The target is a right-handed beta helix domain-containing protein from Bacillus.

Target sequence: MAIRVVPTEFATVQAAIDAAVAGDSIQILAGTFDGFEVTKERLKIFGCGIRKTIIAGTPANISGDGVLVSANQTILQDFTVQGFDLNGNNVSSNNNVIVNVESSFNGDNGFEFFGEKNLIINCLLLLNSVQGIETTGDRNFIIKCESTQNKGEGFEIDSDCNKLIKSLAKENFADGIDIDDERSFNTIFGNTSIKNKGDGIEFDDDADFNNVIANLICNNGQSGIEIEALDDEITSRNVIDSNIIRNNGPEDDGSGILIRNFARNNSIRFNKLKDNTPFDIETQGDSADENTFDGNICENSSPPNLCT

Starting minibinder: MSIVDALFEFLNKNEGKDVEDLKKEFPKIAKKDHPEDAEEAALIVDLIASSHYKITKDGKVEFKD

All structures and binding effects described here are computed, not measured.

Does D37L with I44E compromise recognition of the target?

Prediction: Yes, recognition is severely compromised, and no reliable complex emerges. In the starting design, which remains the baseline, the binder's loop residue Asp37 forms a salt bridge with target Lys144, while Ile44 on helix 3 grazes target Leu119 and Ile121. Losing the charge pair, placing a carboxylate beside hydrophobic residues, or both could be responsible.

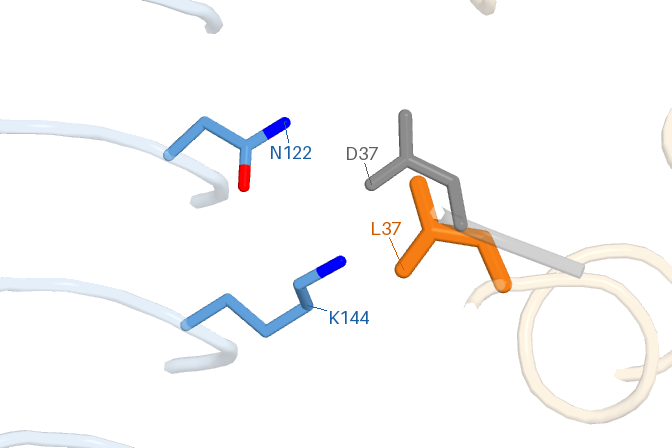
D37L overlaid on the baseline pose, with the old side chain gray, the new one orange, and target Asn122 and Lys144 blue. Dashes in these pictures mark polar contacts in a single prediction; the discussion ignores those that don't recur across predictions.

True or false: F8M with E40Q strengthens binding to the target.

Prediction: False; modelled binding gets much weaker, and the variant's placement is uncertain. Binder Phe8 on helix 1 normally rests against target Ile75. Binder Glu40 on helix 3 lies against target Ile143 and pairs with Lys144 and Lys166. Glutamine lacks that charge and methionine replaces a rigid ring with a flexible chain, so either may contribute.

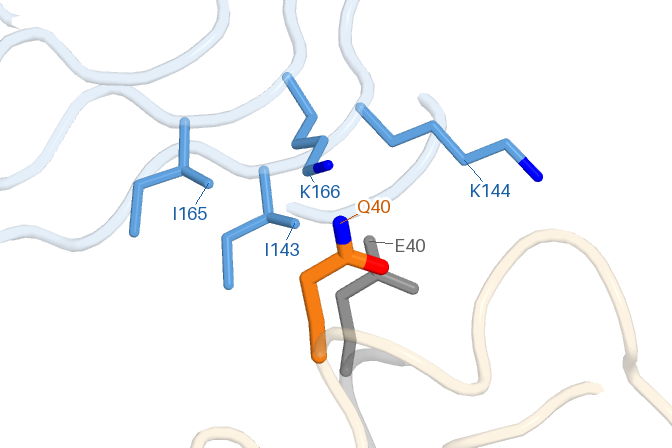
E40Q beside target Ile143, Lys144, Ile165 and Lys166.

If E40V and I48W were made, would binding suffer?

Prediction: Yes, binding would be expected to suffer badly, with no dependable bound arrangement. Valine cannot reproduce binder Glu40's salt bridges to the target lysines. Binder Ile48, also on helix 3, only brushes target Val97 and Leu119, but tryptophan may still be too bulky there.

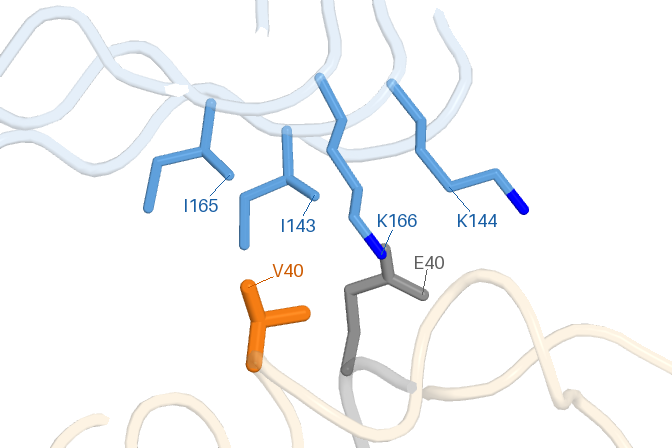
E40V with target Ile143, Lys144, Ile165 and Lys166.

Should the combination of S2L and E39D be avoided?

Prediction: Yes, computed binding drops sharply. Leucine removes the hydroxyl of Ser2, a binder loop residue that hydrogen-bonds to target Gln77. Aspartate keeps the charge with which Glu39, on binder helix 3, engages target Lys166. Without a trustworthy structure for this variant, the cause remains unclear.

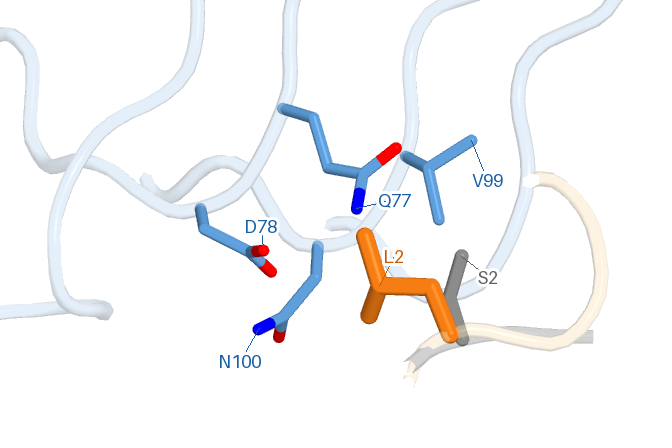
S2L overlaid on the baseline pose near target Gln77, Asp78 and Val99.

Does D5F with E40A compromise recognition of the target?

Prediction: Yes, recognition is far poorer, and the binder cannot be placed with confidence. Its Asp5, on helix 1, ordinarily makes a salt bridge to target Lys44 and a hydrogen bond to target Gln77. Removing this acid along with Glu40 probably weakens the electrostatic hold of helices 1 and 3 at once.

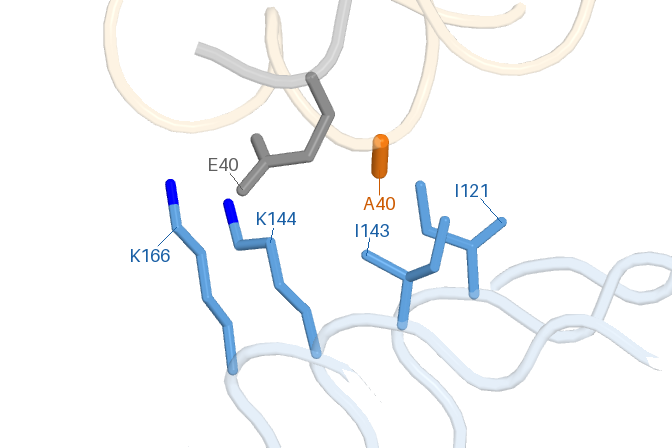
E40A overlaid on the baseline pose among target Ile121, Ile143, Lys144 and Lys166.

True or false: L43V with L47R strengthens binding.

Prediction: False; expected binding gets weaker, and how the variant would dock is unresolved. On binder helix 3, Leu43 skims target Phe141, Ile143 and Ile165, while Leu47 sits against Phe141. Valine has less reach and arginine brings a charge, and both plausibly suit this hydrophobic strand surface less well.

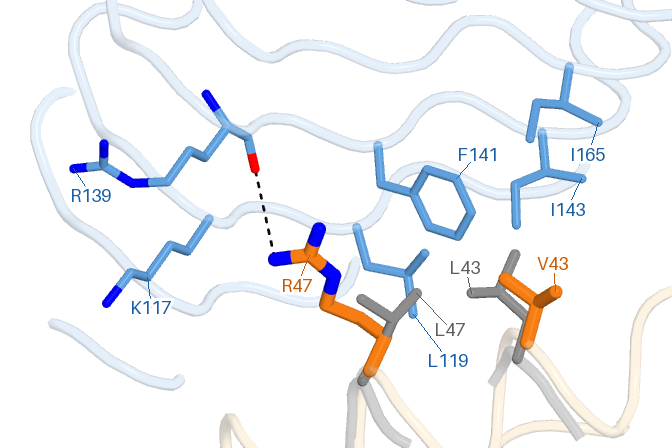
L47R and L43V near target Lys117, Leu119, Arg139, Phe141 and Ile143.

If S2N and K64L were made, would binding suffer?

Prediction: No, modelled binding would improve greatly, and this variant becomes the baseline. Binder Asn2 trades serine's hydrogen bond to target Gln77 for packing against Val99. In the binder's terminal loop, Leu64 lightly contacts target Gln73, as lysine did, and now Arg42 too. Binder His52 also gains packing with target Ile75. Closer packing and less positive charge near Arg42 may both help, but the substitutions' effects cannot be separated.

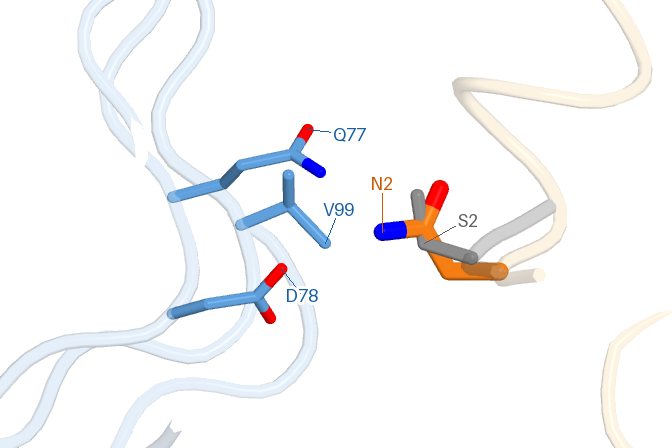
S2N beside target Gln77, Asp78 and Val99.

Should L47M with H52Y be avoided?

Prediction: Yes, computed binding falls steeply. Binder Met47 keeps the baseline leucine's contacts with target Leu119 and Phe141 and extends to Lys117 and Asn118. On helix 3, binder Tyr52 retains histidine's packing against target Gln73, Ile75 and Val97 and its hydrogen bond to the Asn95 backbone, adding bonds to the backbones of Gln73 and Thr74. These richer contacts do not explain the loss.

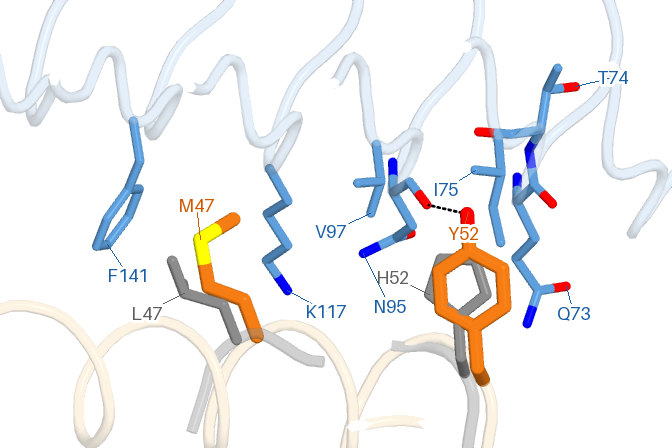
H52Y and L47M with target Gln73, Thr74, Ile75, Asn95, Val97, Lys117 and Phe141.

Does N2S with S51N compromise recognition of the target?

Prediction: Yes, recognition deteriorates greatly. Back as serine, binder residue 2 gives up its packing against target Val99 and only grazes that residue and Gln77. On helix 3, binder Asn51 behaves like the serine it replaces, contacting target Asn95 and keeping a backbone hydrogen bond with Gln73. The loosened Val99 contact may matter, though a cost from the larger Asn51 cannot be excluded.

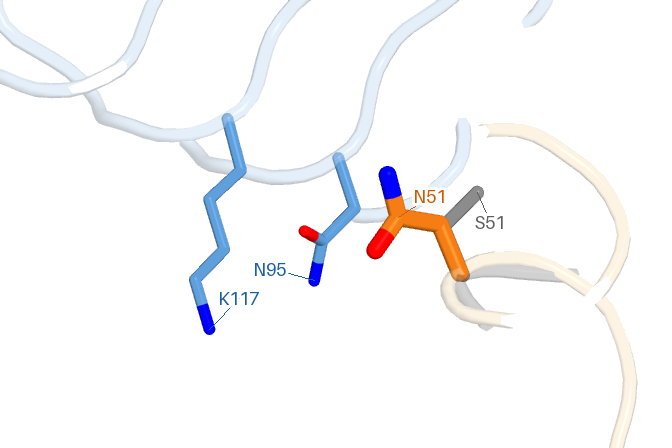
S51N near target Asn95 and Lys117.

True or false: H52T with L64E strengthens binding.

Prediction: False; modelled binding is far weaker, with no convincing complex. Threonine is probably too small to cover target Gln73, Ile75 and Val97 as binder His52 does. Binder Glu64 could in principle attract target Arg42, but any such benefit fails to rescue the pair.

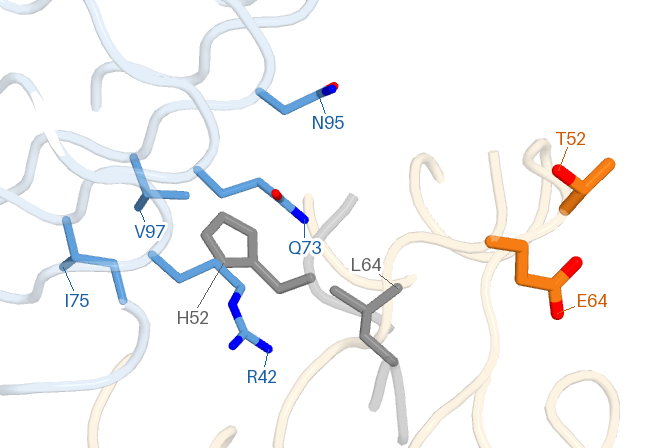
H52T and L64E overlaid on the baseline pose by target Arg42, Gln73, Ile75, Asn95 and Val97.

If H52N and L64K were made, would binding suffer?

Prediction: Yes, expected binding would suffer heavily, leaving the binder's position in doubt. Asparagine can form hydrogen bonds but lacks the ring that binder His52 lays against the target. Binder Lys64 also restores a positive charge where leucine approaches target Arg42. Either could account for the decline.

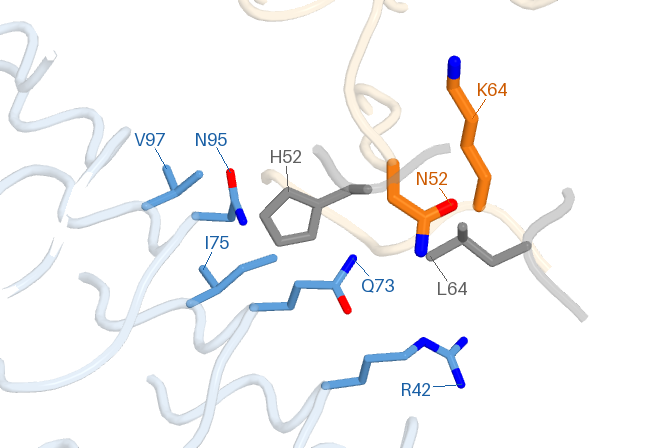
H52N and L64K with target Arg42, Gln73, Ile75, Asn95 and Val97.

Should L47I with V61L be avoided?

Prediction: No, the pair boosts computed binding and joins the baseline. Binder Ile47 covers target Leu119 and Phe141 as leucine did, and its neighbor Ile48 now settles against Leu119. Residue 61, on the binder's second strand, makes no lasting target contact before or after. The gain may reflect a snugger helix 3, an effect within the binder's fold, or both.

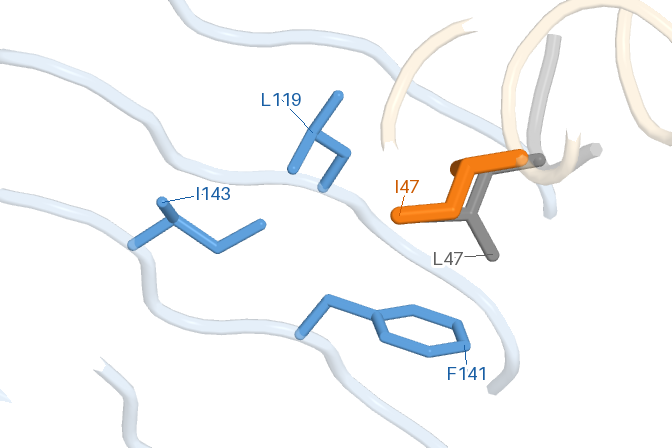
L47I beside target Leu119, Phe141 and Ile143.

Does P27V with E39D compromise recognition of the target?

Prediction: No, recognition improves, and both substitutions are carried forward. Binder Asp39 preserves the salt bridge to target Lys166, while binder Asp5 no longer sits close to the like-charged target Asp78. Binder residue 27 has no steady hold on the target in either form, but replacing proline may stabilize helix 2. E39D fares badly alongside S2L, so its partner or the surrounding sequence evidently matters.

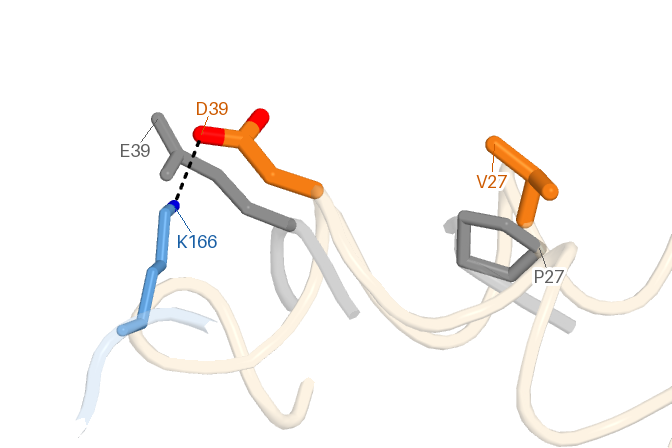
E39D and P27V, shown with target Lys166.

True or false: E40W with S51K strengthens binding.

Prediction: False; modelled binding weakens drastically, and no credible docking results. In the baseline, binder Glu40 nestles against target Ile143 and Lys166 and forms salt bridges with Lys144 and Lys166. Tryptophan offers bulk without charge, a likely mismatch. Binder Lys51 may also fit poorly where the small serine meets target Gln73 and Asn95.

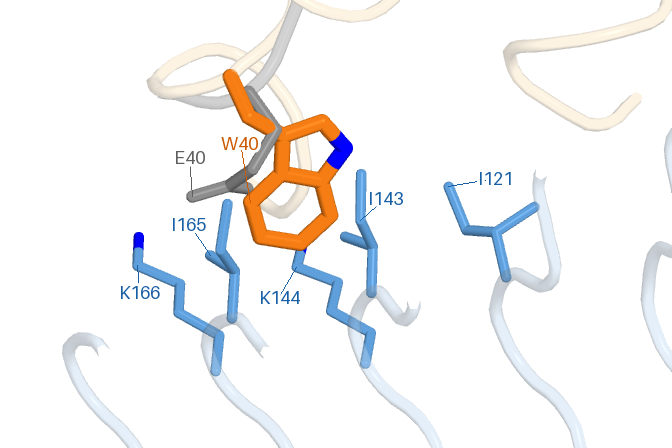
E40W overlaid on the baseline pose among target Ile143, Lys144, Ile165 and Lys166.

If D5L and D37E were made, would binding suffer?

Prediction: Yes, computed binding would suffer greatly. Binder Leu5 merely brushes target Lys44, losing aspartate's salt bridge there and its hydrogen bond to Gln77. Binder Glu37 still pairs with target Lys144 and now lies against it, but the network shifts: binder Glu36 swaps its backbone hydrogen bond to that lysine for a salt bridge, while binder Glu40 loses its own bridge to it and meets target Ile165. Disruption at either site could be to blame.

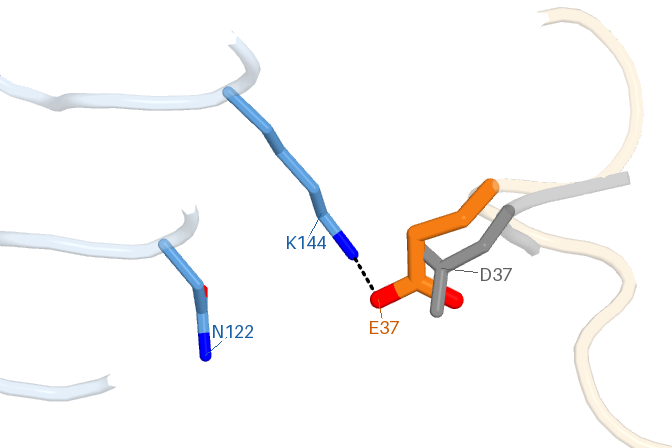
D37E near target Asn122 and Lys144.

Should D39W with I47M be avoided?

Prediction: Yes, expected binding drops a long way. Binder Trp39 leans on target Ile165 but forfeits the salt bridge to Lys166. Binder Met47 keeps isoleucine's contacts with target Leu119 and Phe141 and adds Lys117. The lost charge pair is a plausible cause, although both variants carrying Met47 fare poorly, so its flexibility may also cost something.

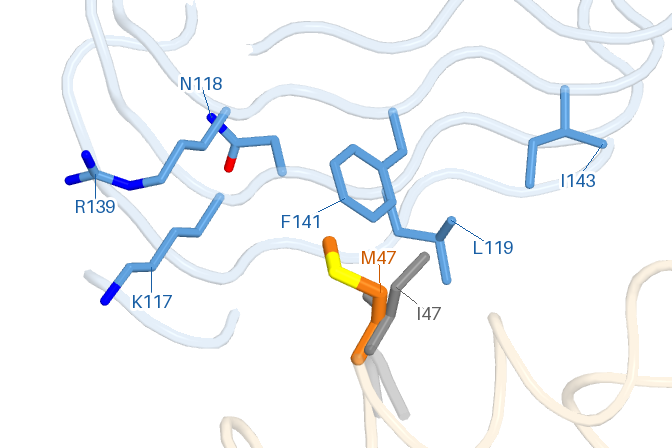
I47M among target Lys117, Asn118, Leu119 and Phe141.

Does D37R with D39L compromise recognition of the target?

Prediction: Yes, recognition is compromised. Binder Arg37 puts a like charge beside target Lys144 in place of a salt bridge, and binder Leu39 exchanges the bridge to target Lys166 for packing against Phe189. Binder Glu36 moves its backbone hydrogen bond from Lys144 to Lys166, and binder Glu40 loses packing with target Ile143 and Lys166. New contacts, including binder Ile44 against target Leu119, apparently cannot offset these losses.

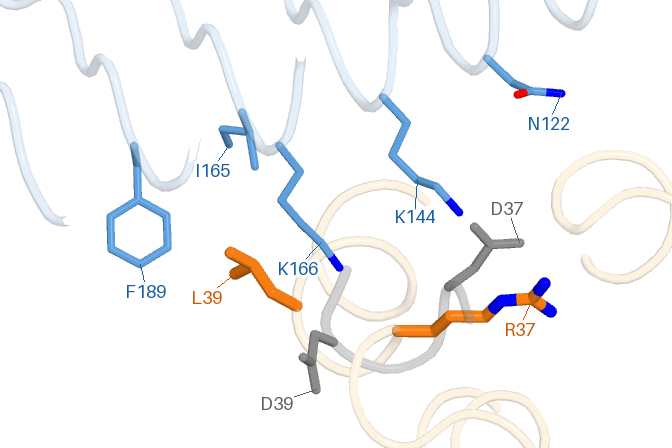
D37R and D39L with target Lys144, Ile165, Lys166 and Phe189.

Which variant is best overall?

Prediction: The variant combining S2N, P27V, E39D, L47I, V61L and K64L ranks far above the start in predicted binding, and its interface is modelled with confidence.

Final sequence: MNIVDALFEFLNKNEGKDVEDLKKEFVKIAKKDHPEDADEAALIVDIIASSHYKITKDGKLEFLD

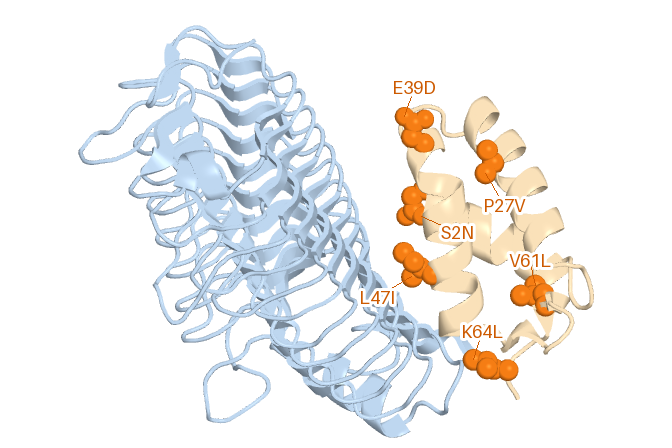
The whole final complex, with the target pale blue, the binder pale orange, and side chains that differ from the start as orange spheres.

What does this target want from a binder?

The predictions favor acidic side chains facing the target's lysines: binder Asp5 at Lys44, Asp37 at Lys144, Asp39 at Lys166, and Glu40 between Lys144 and Lys166. They also favor hydrophobic cover for the target's strands. Binder Val4 and Phe8 meet target Val99 and Ile75, while binder Leu43, Ile44, Ile47 and Ile48 cover target Ile143, Ile121, Phe141 and Leu119. The binder's small Ser51 and ring-bearing His52 complete the interface around target Gln73.

Because substitutions come in pairs, preferences at single positions are inferences. With that caution, the predictions favor keeping the binder's Asn2 with Leu64, Ile47 with Leu61, and Val27 with Asp39. They disfavor neutralizing or reversing the interface acids, placing charges on the hydrophobic face of helix 3, using methionine at position 47, and replacing Ser51 or His52, even when the replacement makes more contacts.